# Designing a minibinder against a Klebsiella pneumoniae aldo/keto reductase

The target is an aldo/keto reductase from Klebsiella pneumoniae.

Target sequence: IDNRDVDSLIRQALKAGFRHFDTAQAYFNEDGVGRALRYTEVPREQLFITSKIRGRDMGYARTLVSFNETLERLGVEYLELFLIHWPIPAKNLYVETWEASIELEASGLIRSIGVSNFTCQHIERLIEDTGVVSAVNQLELHPHFQQCDVRDYHHEAGIAIQSYSPFGSNGAAVLR

Starting binder sequence: LSHLKDTFEEMIEKAREVMKELGIKEIKVENKTSIGFADAVTLQLESDNGITIFIKGDENGVSYAVERN

Predicted complex (target, then binder):
Amino acid sequence: IDNRDVDSLIRQALKAGFRHFDTAQAYFNEDGVGRALRYTEVPREQLFITSKIRGRDMGYARTLVSFNETLERLGVEYLELFLIHWPIPAKNLYVETWEASIELEASGLIRSIGVSNFTCQHIERLIEDTGVVSAVNQLELHPHFQQCDVRDYHHEAGIAIQSYSPFGSNGAAVLR
Amino acid sequence: LSHLKDTFEEMIEKAREVMKELGIKEIKVENKTSIGFADAVTLQLESDNGITIFIKGDENGVSYAVERN
């Protein structure tokens, strides 16, 4: 979807009463989202904007630079939520990325920090190495995926689960 | 551009249909999320009674899913 098409869709969503907008660097549409948000009459404080750092920009210093580029593309001065999009364990950079996110949160540029597609083991490592528990783990929960232990872990840890693509291969499924 | 407008209108209408079938009269503003990515848009509507409706629009049309928490 072209950035121009995203602009139109976001404006229609605002008209329909949507105020929470979830994007990501890897969607390559933050410019388009930003254009729609810049021209809305909805006050900024009534919007909830989420974005996510892409894998190629993980690492402490790279995250700090890349996050500022996200703010510029979106045309905002802060985000409500910023997620590590994927842990990408082979890179072994997600702890450093989390440390940068903690710094950005402490500076007031991010209201809450979270992760996406993290396992309980990944989250345990973040807590062990930094002492900071994620506000959110954004997960794709499929009908065949046994999630009892995952849901229990997140509940006891105080981590909100956000589902983002429950459609599976068929698209129209009712999850059990 | 005009097919994207039509797709969004279909997504909203599907959301209304699903809400009606589930007896959901309204969704609060803070419980409506629009998730956009390169080849699709998803609307997420969370009811107070623990039901979440997902409406997906892409080049293949509109689909939906319901999650009970």

All structures and outcomes described here are computed predictions, and none comes from an experiment.

## Variant 1: A40I

A40I is predicted to be severely damaging compared with the starting design, which remains the parent sequence. Binder A40 sits in a loop and only grazes target I1. With isoleucine there, the binder can no longer be placed on the target with confidence. So faint an original contact does not explain so large a loss.

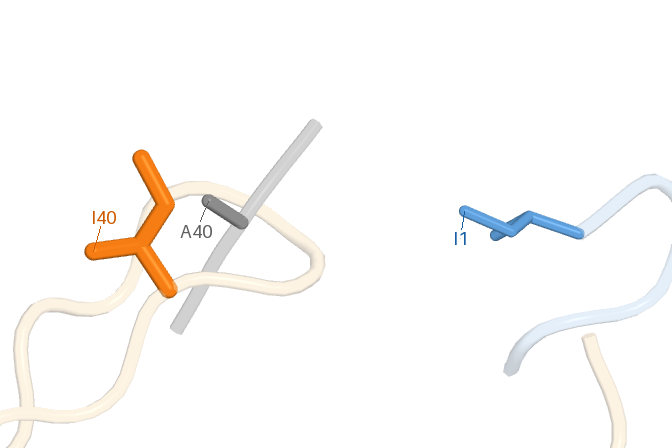
Binder edit A40I near target I1, with the old side chain in gray, the new one in orange and the target in blue. Only one of the repeated predictions is pictured each time, with dashes for its possible hydrogen bonds; the discussion ignores those that don't recur across predictions.

## Variant 2: L4R/V29A/L43G

L4R/V29A/L43G is far inferior by the score and is dropped. In the parent sequence, binder loop residue L4 rests against target D5 and L9, binder V29 brushes target G17 and R19, and binder L43, in strand 2, meets target F18. The variant has no reliable bound arrangement. Loss of hydrophobic packing is a plausible cause, but no single edit can be blamed.

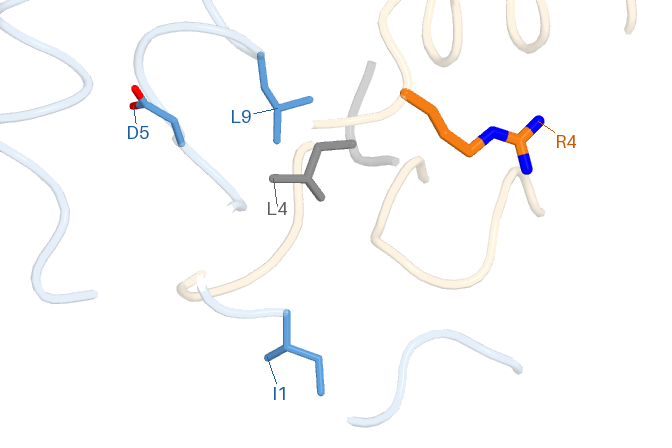
Binder edit L4R with target I1, D5 and L9.

## Variant 3: L1Y/T33M/A40Y

L1Y/T33M/A40Y is predicted to be tolerated, with no clear gain. Binder L1 hardly reaches target D5, whereas Y1 lies against target I1, D5, V6 and L9. In strand 1, binder T33 hydrogen-bonds to target H20; M33 instead contacts target L9, I10 and F21 and pairs its backbone with H20 and D22. Binder Y40 finds no lasting contact.

The binder also shifts, gaining hydrogen bonds through S2 and E30 while losing some L4 and F8 packing and the backbone bond from A38 to target I1. These changes may cancel out, and the parent sequence stays.

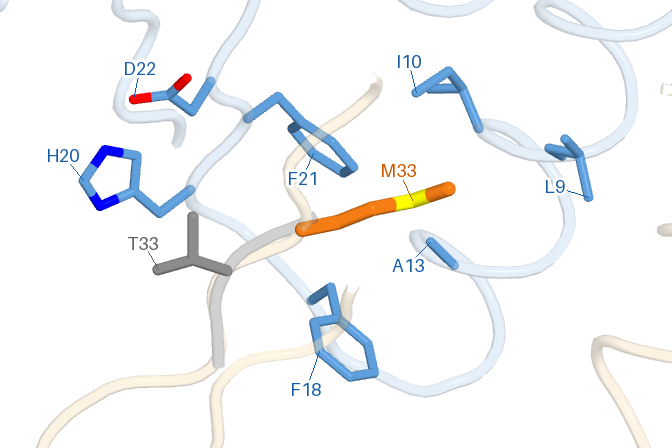
Binder edit T33M with target L9, I10, H20, F21 and D22.

## Variant 4: A65S

The prediction for A65S is strongly damaging, so alanine is retained. Binder A65, in strand 4, sits against target F167, and the serine variant yields no dependable complex. A likely reason is that a hydroxyl group is costly to bury against an aromatic ring without a hydrogen-bond partner.

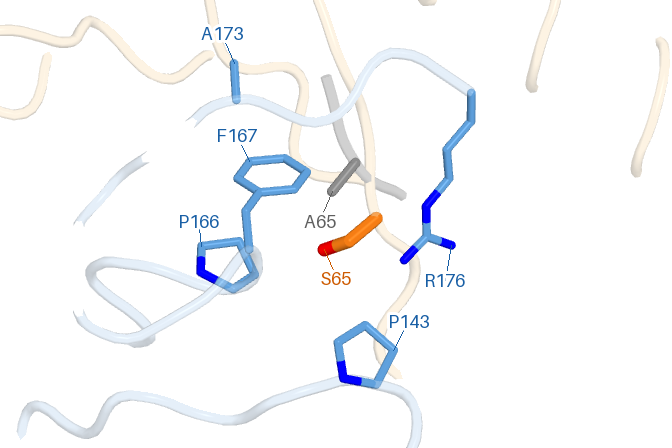
Binder edit A65S with target P166, F167 and A173.

## Variant 5: L43F

By the score, L43F is inferior, and it is not kept. Binder L43 contacts target F18, but with phenylalanine in its place the binder's position becomes uncertain. Both side chains are hydrophobic, which suggests a problem of shape: the larger, rigid ring may not fit where leucine does.

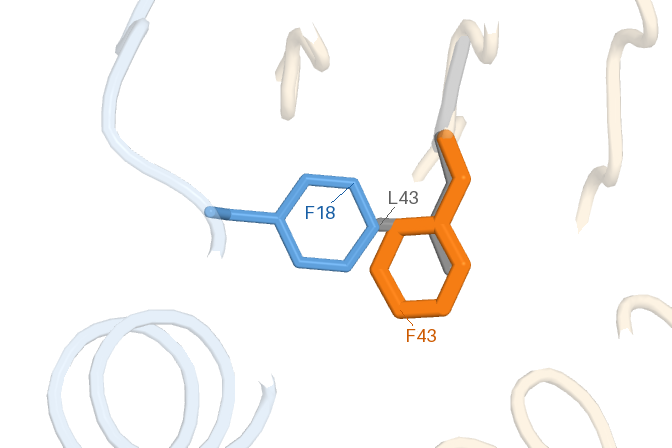
Binder edit L43F beside target F18.

## Variant 6: G36L

G36L is predicted to be highly advantageous. Binder G36, in strand 1, makes only glancing contact with target D22, Y27 and N29. L36 reaches V6 and I10 on a target helix, and its backbone hydrogen-bonds to target N29 and to the backbone of D22.

Leucine probably helps in two ways: it covers nonpolar surface that glycine cannot, and its less flexible backbone favors strand pairing. This variant becomes the parent sequence.

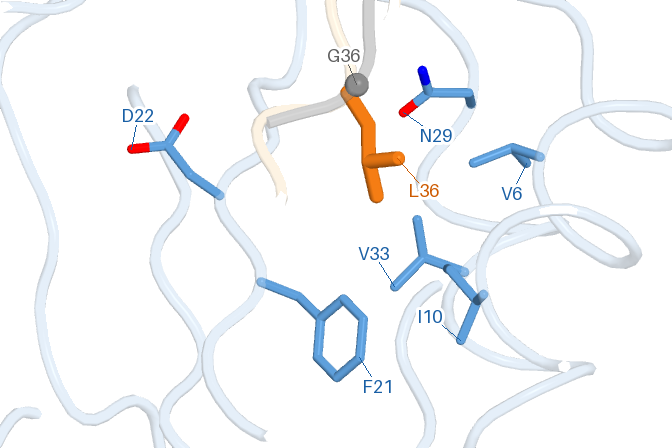
Binder edit G36L with target V6, I10, F21, D22 and N29.

## Variant 7: E67K

E67K scores about level with the parent sequence and is not adopted. Binder E67, in strand 4, forms a salt bridge with target R151, while K67 only skims target L141 and S163. Elsewhere, binder L36 gains contact with target F21, and binder A65 with target P166. Either the salt bridge contributes little, as is common for ion pairs exposed to water, or the added packing offsets its loss.

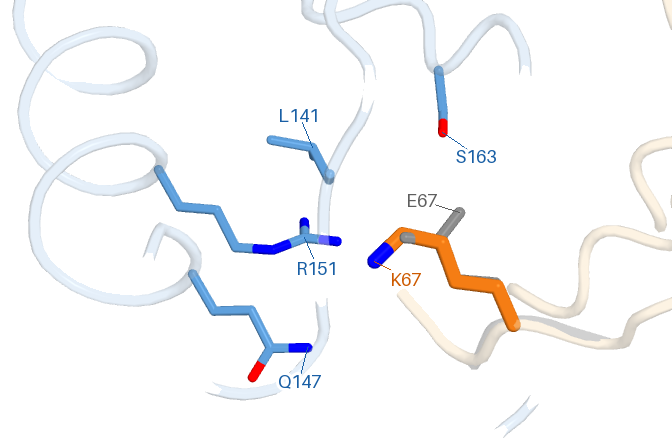
Binder edit E67K with target L141, R151 and S163.

## Variant 8: S34M

S34M is superior by the score. Binder S34, in strand 1, already pairs its backbone with target H20 and D22 and touches F21. M34 preserves all of this and extends to L9, I10 and A13 on the target helix. Its long, flexible side chain appears to fill the hydrophobic space between the target's helix and strand.

Other contacts rearrange; for example, target F18 gains binder I12 as a partner and loses binder L45. S34M joins G36L in the parent sequence.

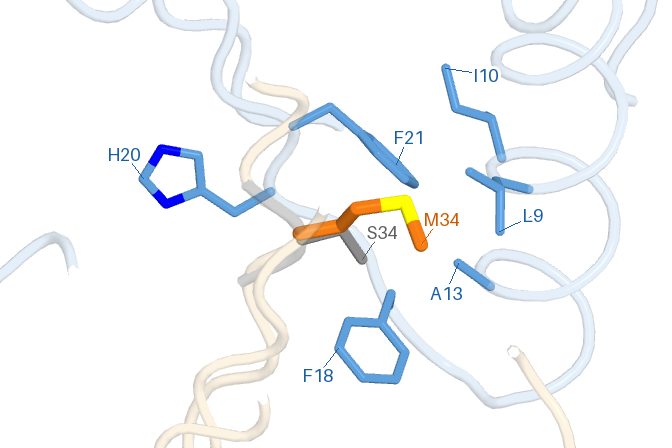
Binder edit S34M with target L9, I10, A13 and F21.

## Variant 9: K32M/Q44K/E67K

Together, K32M/Q44K/E67K are predicted to be tolerated, leaving the parent sequence unchanged. In strand 1, binder M32 keeps the contact that K32 makes with target F18 but loses the hydrogen bonds to target A16 and H20. In strand 2, binder K44 bonds to the backbone of target S163, just as Q44 does.

Binder K67 gives up the glutamate's contacts with target R151, S163 and L175, settling against L141 with its positive charge close to R151. That even this costs little overall suggests that charge at position 67 is not decisive.

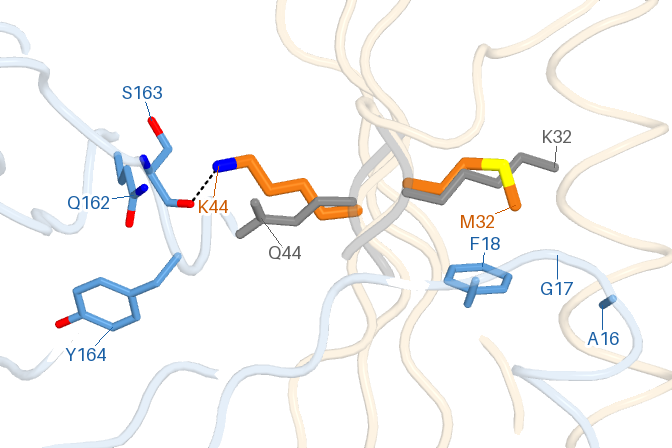
Binder edits K32M and Q44K with target A16, F18 and S163.

## Variant 10: Q44W

Q44W makes no appreciable difference to the score and is set aside. Binder Q44 hydrogen-bonds to the backbone of target S163, whereas W44 leans on target Q162. Several contacts elsewhere come and go. The hydrogen bond therefore seems replaceable, and the extra bulk brings no evident benefit.

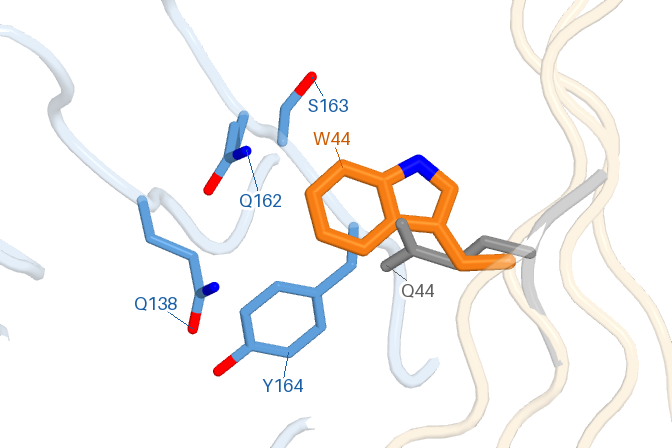
Binder edit Q44W with target Q162, S163 and Y164.

## Variant 11: D6F/Q44K/A65L

The combination D6F/Q44K/A65L is predicted to be advantageous. Binder D6, in a loop, has no stable partner, but F6 meets target L9. Binder K44 retains the bond to target S163. Binder L65 keeps alanine's contacts with target P166 and F167 and adds A173 and L175. Among other changes, binder S2 gains a hydrogen bond to target D5, and binder E67 loses its salt bridge.

Wider hydrophobic coverage may account for the gain, although this variant cannot apportion credit. All three edits enter the parent sequence.

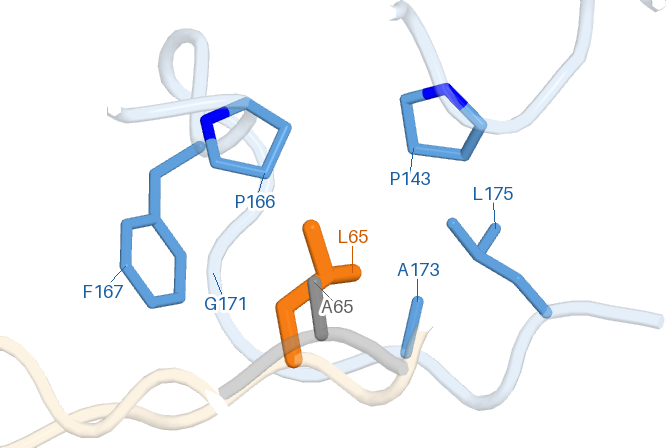
Binder edit A65L with target P166, F167, A173 and L175.

## Variant 12: L65A

The reversion L65A is predicted to be tolerated. Binder A65 touches only target F167, giving up P166, A173 and L175, so leucine's extra reach seems unnecessary for the preceding gain. That points toward D6F or Q44K, though neither is tested alone. Alanine and leucine both serve where serine fares badly, suggesting that nonpolar character matters more here than size. The parent sequence keeps L65.

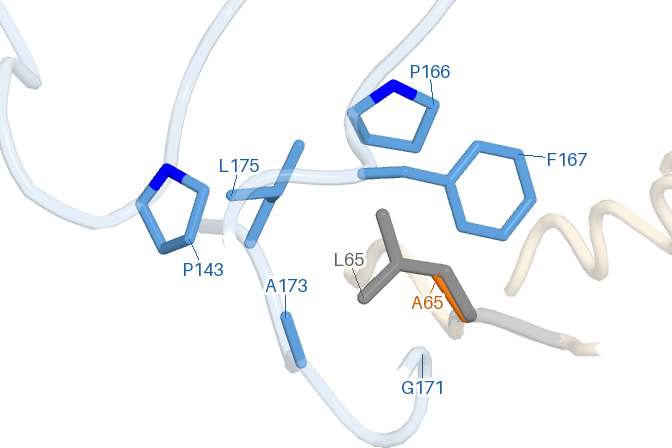
Binder edit L65A with target P166, F167, A173 and L175.

## Variant 13: A38W

With A38W, the score is essentially unchanged. Both residues at this binder loop position form a backbone hydrogen bond with target I1 and lie against target Y27. The large indole ring finds no additional partner, which may be why it adds nothing. Alanine stays.

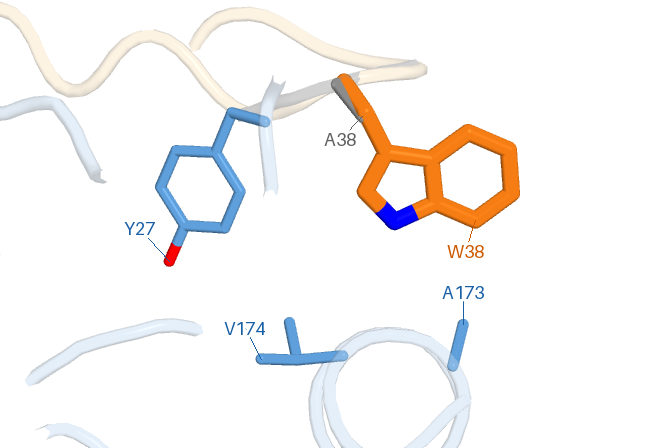
Binder edit A38W with target Y27, A173 and V174.

## Variant 14: K32M

On its own, K32M is predicted to be tolerated. Binder K32 hydrogen-bonds to the backbone of target A16 and contacts F18; M32 loses that bond but lies along target G17 and F18. Methionine plausibly stands in for the nonpolar stem of lysine. Some contacts of binder strand 4 also change, and the edit is not carried forward.

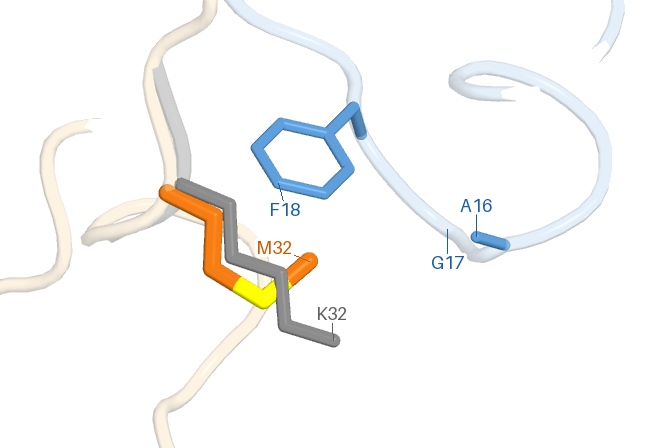
Binder edit K32M with target A16, G17 and F18.

## Variant 15: K32T

K32T is neither superior nor inferior by the score, so lysine remains. Binder T32 lacks the bond to target A16, but still contacts target F18 and makes a backbone hydrogen bond to H20. Lysine, methionine and threonine all reach F18 and fare alike, implying that this position needs neither a charge nor a long side chain.

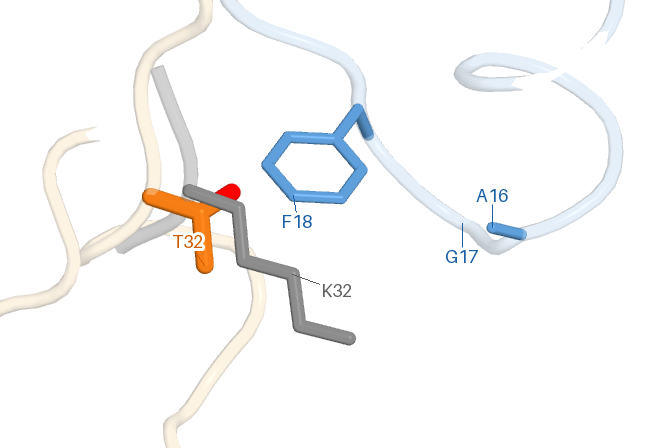
Binder edit K32T with target A16, G17 and F18.

## Variant 16: E9I/A40E/V66T

E9I/A40E/V66T is predicted to be tolerated and does not replace the parent sequence. In the binder's helix, E9 has no persistent target contact, and I9 only brushes target Q12. Binder E40 grazes target I1, as alanine does. In strand 4, binder T66 loses the backbone pairing of V66 with target L175, apparently at little net cost.

Position 40 thus accepts glutamate or tyrosine alongside other edits, so size alone is unlikely to explain the damage from isoleucine.

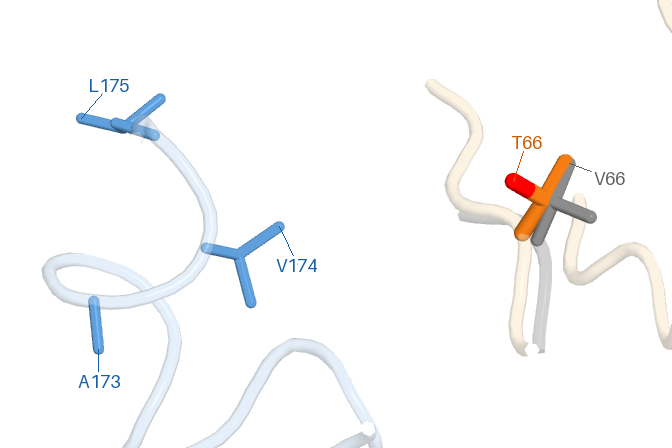
Binder edit V66T with target A173, V174 and L175.

## The final design

The best design overall is variant 11, which carries D6F/S34M/G36L/Q44K/A65L relative to the start. It is far superior to the starting design by the score, and its interface is predicted with confidence.

Final binder sequence: LSHLKFTFEEMIEKAREVMKELGIKEIKVENKTMILFADAVTLKLESDNGITIFIKGDENGVSYLVERN

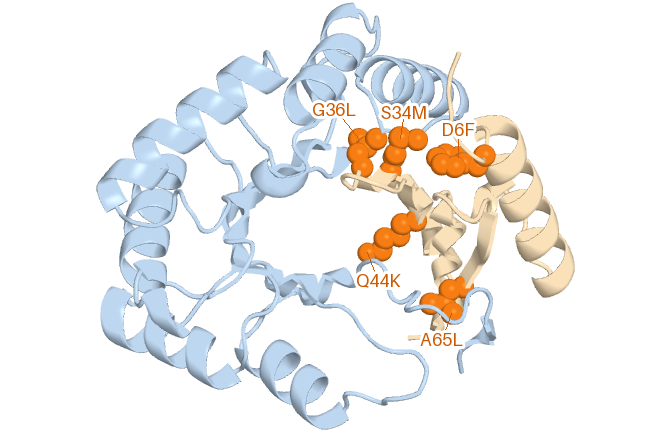
The whole final complex, with the target in pale blue, the binder in pale orange and the side chains that differ from the start as orange spheres.

## What this target wants from a binder

The predictions favor a binder strand that pairs its backbone with target H20 and D22 while presenting sizeable hydrophobic side chains to target V6, L9, I10, A13 and F21. Binder L36 and M34 have the clearest support, since each improves the design as a single edit. Binder F6 extends this coverage at target L9, though its own contribution is uncertain.

Two other nonpolar patches complete the modelled interface. Target F18 is met by binder F8, I12, L43 and L45, with leucine preferred to phenylalanine at 43. Target P166 and F167 are covered by binder F54 and L65, and alanine does about as well at 65.

Binder positions 32, 38, 44 and 67 are more permissive, and the substitutions tried there bring no clear gain of their own. The predictions argue against glycine at 36, serine at 34 or 65, phenylalanine at 43, isoleucine at 40, and removing the hydrophobic bulk of L4, V29 and L43 together.